Tuning a minibinder against a PilZ domain protein

The starting design is a 94-residue minibinder that rests two helices against its target and threads its final strand between two target strands. The target is a PilZ domain-containing protein from Microbacteriaceae, possibly just one domain of it.

Target sequence: MTTTRPDEIRPDKATPTEPLAYPVPFLFDRSAPPRYRLRNASLETLTGIRFSLLGAGSMPVQAPITLGPGETAEIRIHGNDLARSTVLVVRWHRDNGDEYLWRASF

Starting design: SKEEEELEKERKELEKLLEELAKEIDPEAYKKVIDRVEEVIKKLVERAGGQVTDEVWKLMEAQDFVVAKKANPGLSDEEIRKLVKNGGYASRIR

Predicted complex (target, then binder):
């Protein structure tokens, strides 16, 4: 017995229906500086996750990472008054290959 | 300097383009503007000695507004500004 029938045509990575925007899939834990944690709170694996800073803060260069659902990365970020001086820029790919950006405040 | 003047001109042009995109979303135009916004922000912060200035914050908020409005076309501009302040949406860049 089949419960559902999938669409006759599966969407591929090139379909124009992919969203221009979607809810940020990360929870950013700021509670223990200089250690910051980024958790993938979504149900999909996010790949090519890269971090950079705008502003006065500093962090080590890191290779891109992958986070499966519920997985967490730790980032060390140093600086004075990061909330007023610095923005964390997060880039990643969704499983369809699209690349997304989020500018996280401290 | 002349380079500083050109960068300021580009910043102002991008603010205007983002305002127009907020009124009438065009995904192809948005993709081109996003690349320009990223480059201008990087240069502005570098020229400000690493400081994220009020002008840079304004440009980032304008981009976030377009993103949130596209994701929530039925919300008022004030409701969208509240969402942007809460930092809730990721923007496709490729």
């Amino acid at each position: 017995m089949t419960t559902t029938r999938p669409d006759e045509i599966r969407p591929d990575k090139a379909t124009p229906t992919e969203p221009l925007a979607y809810p940020v899939p990360f929870l950013f834990d700021r509670s223990a500086p200089p250690r910051y944690r980024l958790r993938n709170a979504s149900l999909e694996t996010l790949t090519g996750i890269r971090f950079s800073l705008l502003g006065a803060g500093s962090m080590p260069v890191q290779a891109p990472i992958t986070l499966g659902p519920g997985e967490t990365a730790e980032i060390r970020i140093h600086g004075n008054d990061l909330a007023r001086s610095t923005v964390l820029v997060v880039r990643w790919h969704r499983d369809n290959g699209d690349e997304y950006l989020w500018r996280a405040s401290f | 300097s002349k380079e500083e003047e050109e960068l300021e001109k580009e910043r102002k042009e991008l603010e205007k383009l983002l305002e127009e995109l907020a009124k009438e979303i065009d995904p192809e135009a948005y993709k081109k503007v996003i690349d320009r916004v990223e480059e201008v922000i990087k240069k502005l912060v570098e020229r400000a000695g690493g400081q994220v200035t009020d002008e840079v914050w304004k440009l980032m908020e304008a981009q976030d507004f377009v993103v949130a409005k596209k994701a929530n076309p039925g919300l008022s501009d004030e409701e969208i500004r509240k969402l942007v302040k809460n930092g809730g949406y990721a923007s496709r860049i490729r």

The binder's strand, Tyr89 to Arg94, pairs backbone to backbone with target Leu20 and Tyr22 on one side and Glu99 and Leu101 on the other. Its second and third helices cover the target's hydrophobic Leu54 and Val87 and reach its positively charged Arg91 and Arg103. Every verdict on binding here comes from a computed assessment of a predicted structure, with nothing measured. Each trial modifies the current lead, initially the starting design.

The first trial changes valine 45 to isoleucine in the binder's second helix and scores level with the start. Valine only grazes target Leu54 and Gly55, whereas isoleucine, one carbon larger, settles against Leu54. That closer fit brings no clear advantage, so the substitution is set aside.

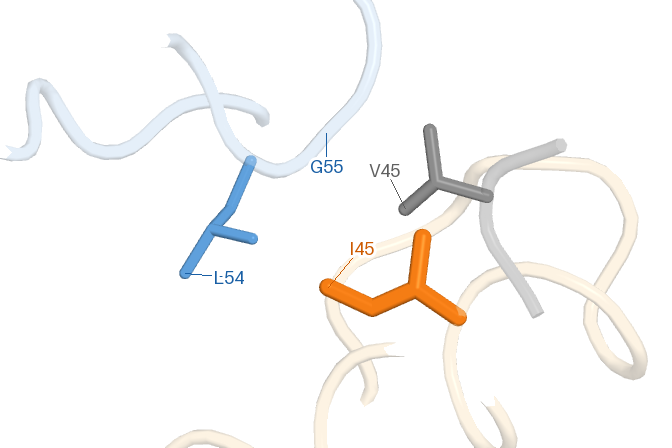
Valine 45 to isoleucine beside target Leu54 and Gly55, with the old side chain gray, the new one orange and target residues blue. Throughout, dashed lines are the polar contacts of just the one model drawn; some don't hold up in repeat predictions, and the text doesn't count them.

Tryptophan 57 to glycine, in the third helix, gives a predicted loss. The large ring lies against target Val87, while glycine has no steady contact. Binder Val52 now reaches Val87, but apparently cannot compensate.

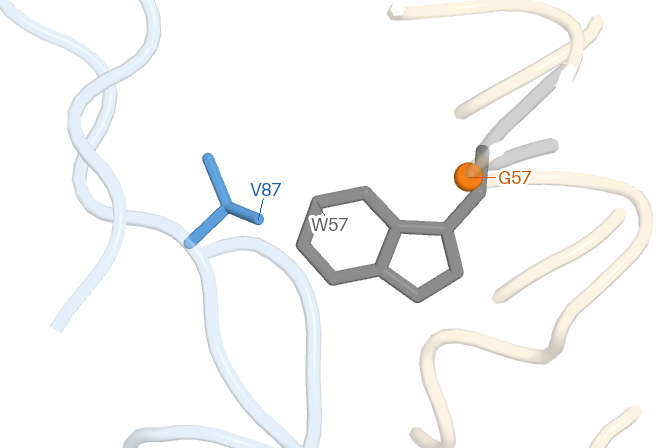
Tryptophan 57 to glycine, with target Val87.

Further along that helix, glutamine 63 to glutamate produces a large predicted gain. A hydrogen bond to target Arg103 becomes a salt bridge. Several other contacts shift, but the two side chains are so alike in shape that the added negative charge is the likeliest cause. This design becomes the current lead.

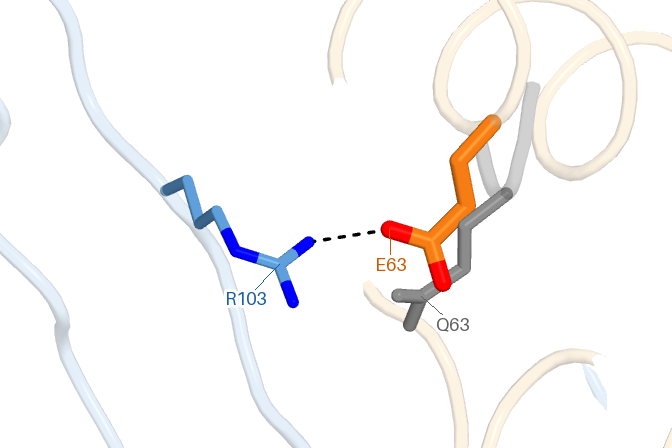
Glutamine 63 to glutamate, with target Arg103.

In the binder's strand, isoleucine 93 to phenylalanine underperforms in silico. The ring keeps isoleucine's contacts with target Glu99 and Leu101 and adds Arg91 and Tyr100. Touching more of the target does not help here, and the contacts leave the loss unexplained.

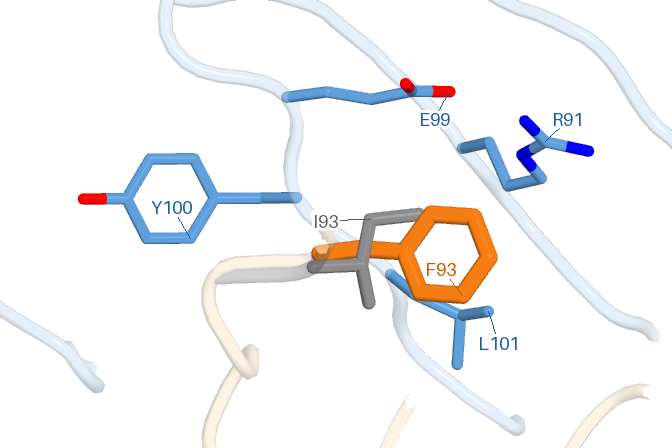
Isoleucine 93 to phenylalanine among target Arg91, Glu99, Tyr100 and Leu101.

With glycine 88 to isoleucine, in the loop before the strand, the modelled interface deteriorates sharply. The backbone hydrogen bond to target Val24 survives, but the new side chain adds no packing, and binder Lys70 loses target Ala21. Glycine may allow a turn that a branched residue strains.

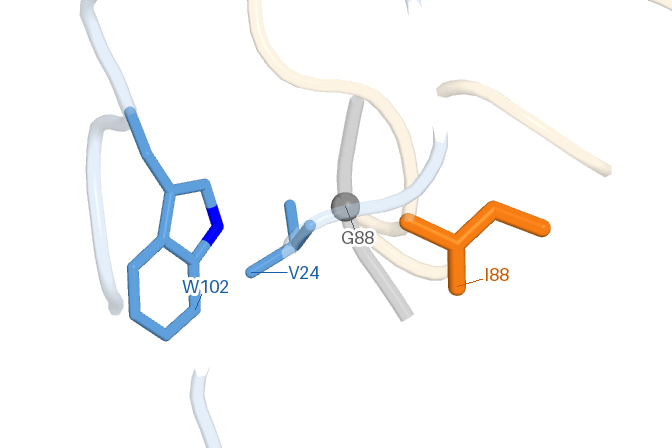
Glycine 88 to isoleucine near target Val24 and Trp102.

Tryptophan 57 to tyrosine scores far below the current lead. Both rings rest on target Val87, so the contacts offer no explanation. Together with the glycine result, this suggests that tryptophan's particular size or shape matters.

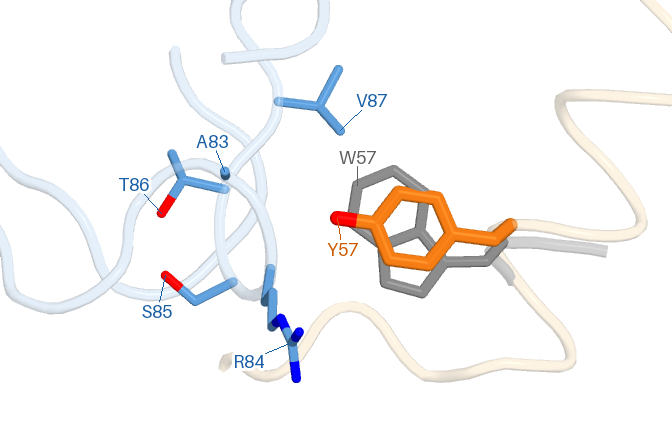
Tryptophan 57 to tyrosine beside the target stretch from Ala83 to Val87.

For isoleucine 93 to leucine, the predicted effect is strongly negative. Leucine keeps the backbone bond to target Glu99 and the packing against Glu99 and Leu101, though binder Lys70 slips off target Ala21. Why moving a methyl branch costs so much is unclear.

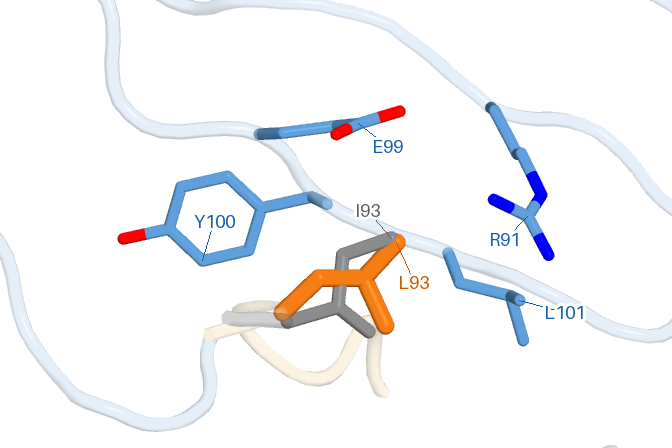
Isoleucine 93 to leucine, with target Arg91, Glu99, Tyr100 and Leu101.

The next trial pairs valine 52 to asparagine with isoleucine 93 to lysine, for a large predicted loss. In the loop between the helices, valine sits against target Leu54, whereas asparagine only skims that area. Lysine retains isoleucine's contacts with target Glu99 and Leu101. Both substitutions put polar groups near hydrophobic surface, and either could be responsible.

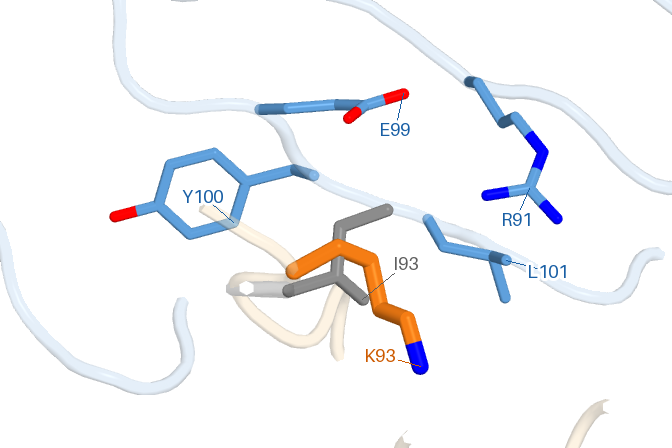
Isoleucine 93 to lysine, with target Arg91, Glu99, Tyr100 and Leu101.

Valine 45 to isoleucine returns alongside valine 67 to alanine, and the modelled interface improves. Binder Ile45 extends its packing from target Leu54 to Gly55, while position 67, in the third helix, brushes target Ala21 before and after. Elsewhere, binder Ile34 and Val37 gain contacts with target Arg103, and binder Pro27 with target Leu20, suggesting that the second helix reseats. Ile45 alone was neutral in an earlier background and Ala67 is untested alone, so neither can take the credit. Both enter the current lead.

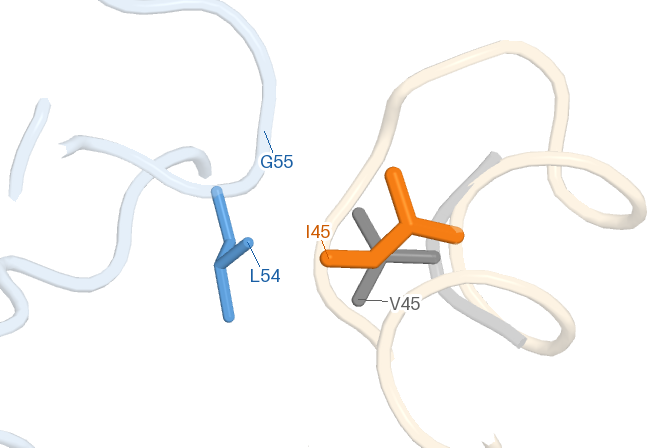
Valine 45 to isoleucine near target Leu54 and Gly55, with the old binder laid onto the new pose.

Serine 91 to valine, in the strand, scores below this new lead. Valine keeps the backbone bond to target Leu101 and adds packing there, but binder Val37 loses target Arg103. Extra hydrophobic bulk may disturb the way the helix sits.

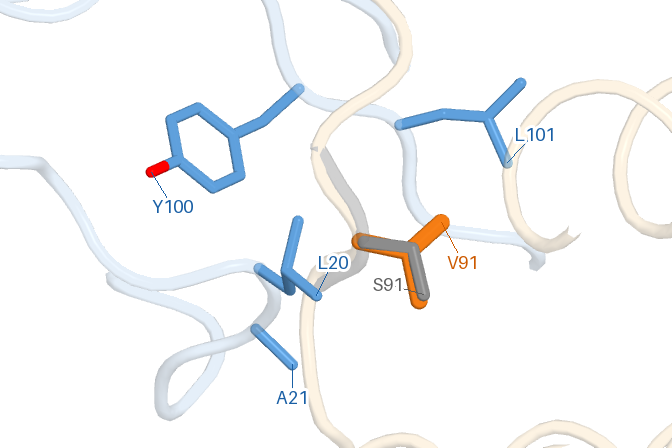
Serine 91 to valine among target Leu20, Ala21, Tyr100 and Leu101.

Two charge reversals, glutamate 63 to arginine and arginine 94 to glutamate, together bring a large predicted loss. The original residues form salt bridges with target Arg103 and Glu99, respectively. Afterward the binder cannot be placed reliably, so its new contacts are unknown. Repulsion between like charges is plausible at either site.

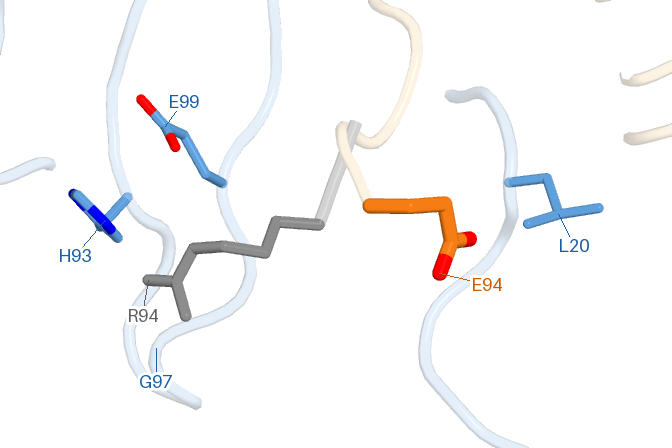
Arginine 94 to glutamate, with target Leu20, His93, Gly97 and Glu99.

Valine 37 to histidine, in the second helix, underperforms badly in silico. Valine nestles against target Arg103, which histidine hardly contacts. A larger, more polar ring probably fits poorly beside the arginine.

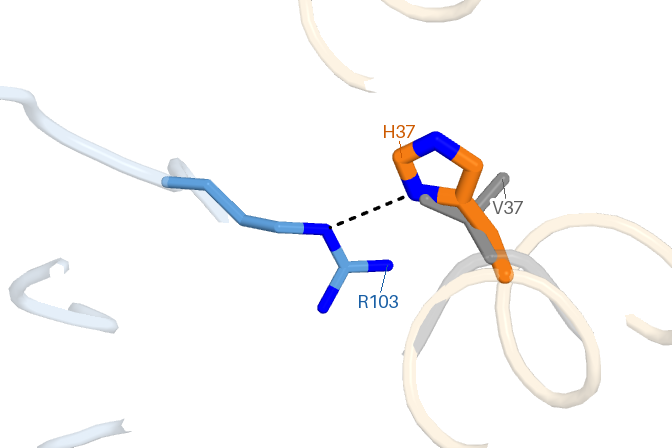
Valine 37 to histidine, with target Arg103.

Reverting glutamate 63 to glutamine scores far below the current lead. The salt bridge to target Arg103 falls back to a hydrogen bond, and binder Val37 loses its hold on that arginine. Tested in both directions, the negative charge looks important.

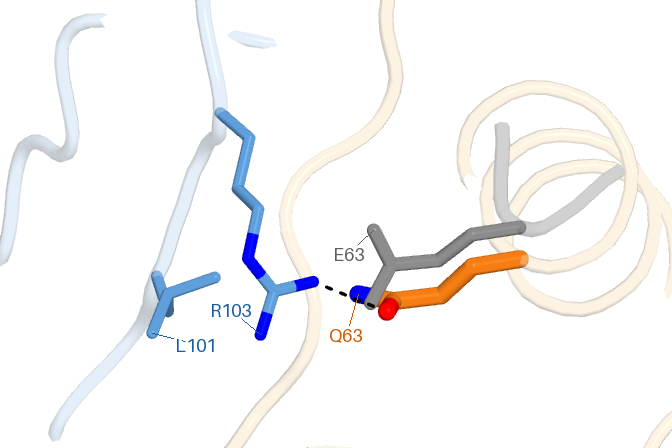
Glutamate 63 to glutamine near target Leu101 and Arg103.

Combining arginine 92 to tyrosine with isoleucine 93 to serine leaves the prediction essentially unchanged. Tyrosine still lies against target Leu20, Asp98 and Tyr100, but gives up the Asp98 salt bridge and a hydrogen bond to the Glu18 backbone. Serine trades most of isoleucine's packing for extra hydrogen bonds to target Glu99, which loses its salt bridge with binder Arg94. The new bonds may offset the losses, and the current lead stays.

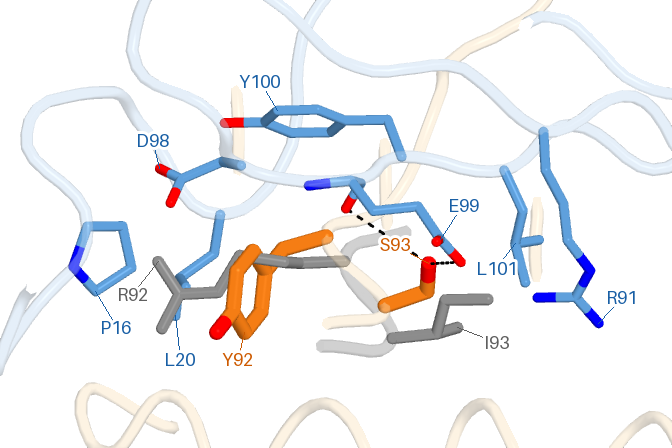
Arginine 92 to tyrosine and isoleucine 93 to serine, with target residues including Leu20, Asp98, Glu99 and Tyr100.

The predicted effect of isoleucine 34 to leucine plus isoleucine 93 to tryptophan is negative. Leucine, in the second helix, keeps a backbone hydrogen bond to target Arg103 and adds packing against Leu101. Tryptophan holds most of isoleucine's contacts but loses target Tyr100. A bulky ring may be awkward here, as with phenylalanine, though the substitutions cannot be separated.

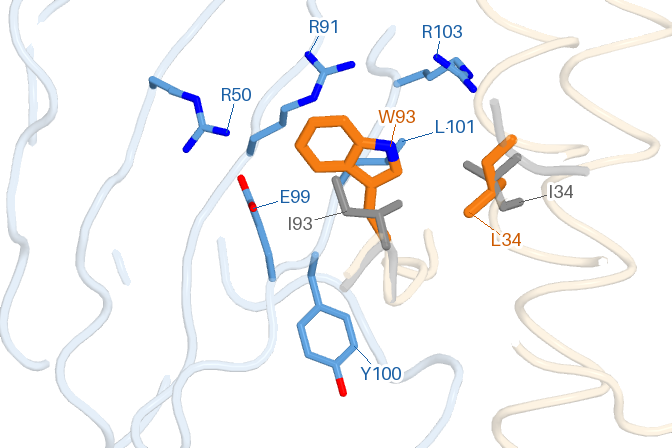
Isoleucine 34 to leucine and isoleucine 93 to tryptophan, with target residues including Glu99, Tyr100, Leu101 and Arg103.

Serine 91 to leucine yields a predicted loss. The backbone bond to target Leu101 persists without added packing, while binder Val37 loses target Arg103 and binder Arg92 loses target Glu18. As with valine, a larger hydrophobic side chain seems to unsettle other contacts.

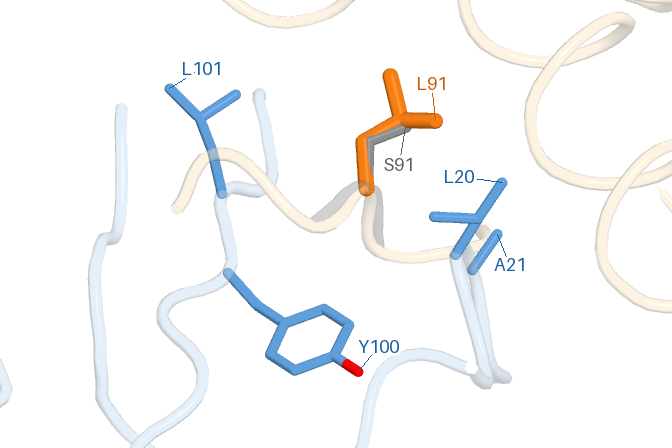
Serine 91 to leucine among target Leu20, Ala21, Tyr100 and Leu101.

The best design overall carries valine 45 to isoleucine, glutamine 63 to glutamate and valine 67 to alanine. It scores far above the start, and its interface is predicted with confidence.

Final design: SKEEEELEKERKELEKLLEELAKEIDPEAYKKVIDRVEEVIKKLIERAGGQVTDEVWKLMEAEDFVAAKKANPGLSDEEIRKLVKNGGYASRIR

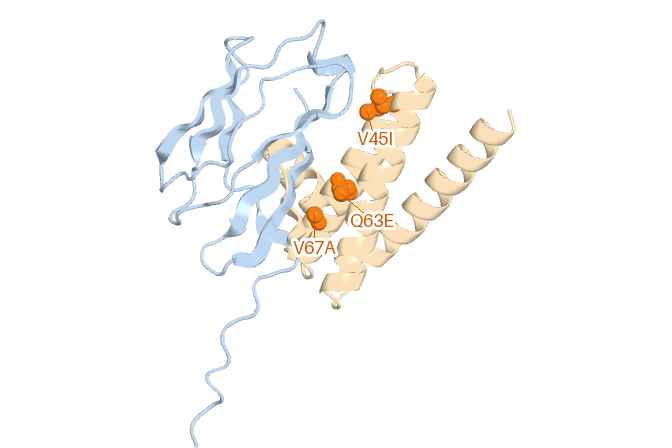
The final complex, with the target pale blue, the binder pale orange and side chains that differ from the start as orange spheres.

Above all, the predictions favor a negative charge at binder position 63, facing target Arg103, which also meets binder Glu38 and Val37. They favor hydrophobic cover for target Leu54 from binder Ile41 and Ile45, though the gain with Ile45 appears only in a design that also has Ala67 and Glu63. Tryptophan is preferred at binder position 57, ending up against target Ser105, while binder Val52 and Met60 cover target Val87.

The binder's strand carries the rest of the modelled interface, largely through backbone pairing, and does best with flexible Gly88 leading in and small Ser91 within it. Isoleucine suits position 93, matched only by serine in company with Tyr92. The predictions argue against leucine or aromatic rings at binder position 93, hydrophobic bulk at 88 or 91, histidine at 37, and reversing the charges at 63 and 94 together.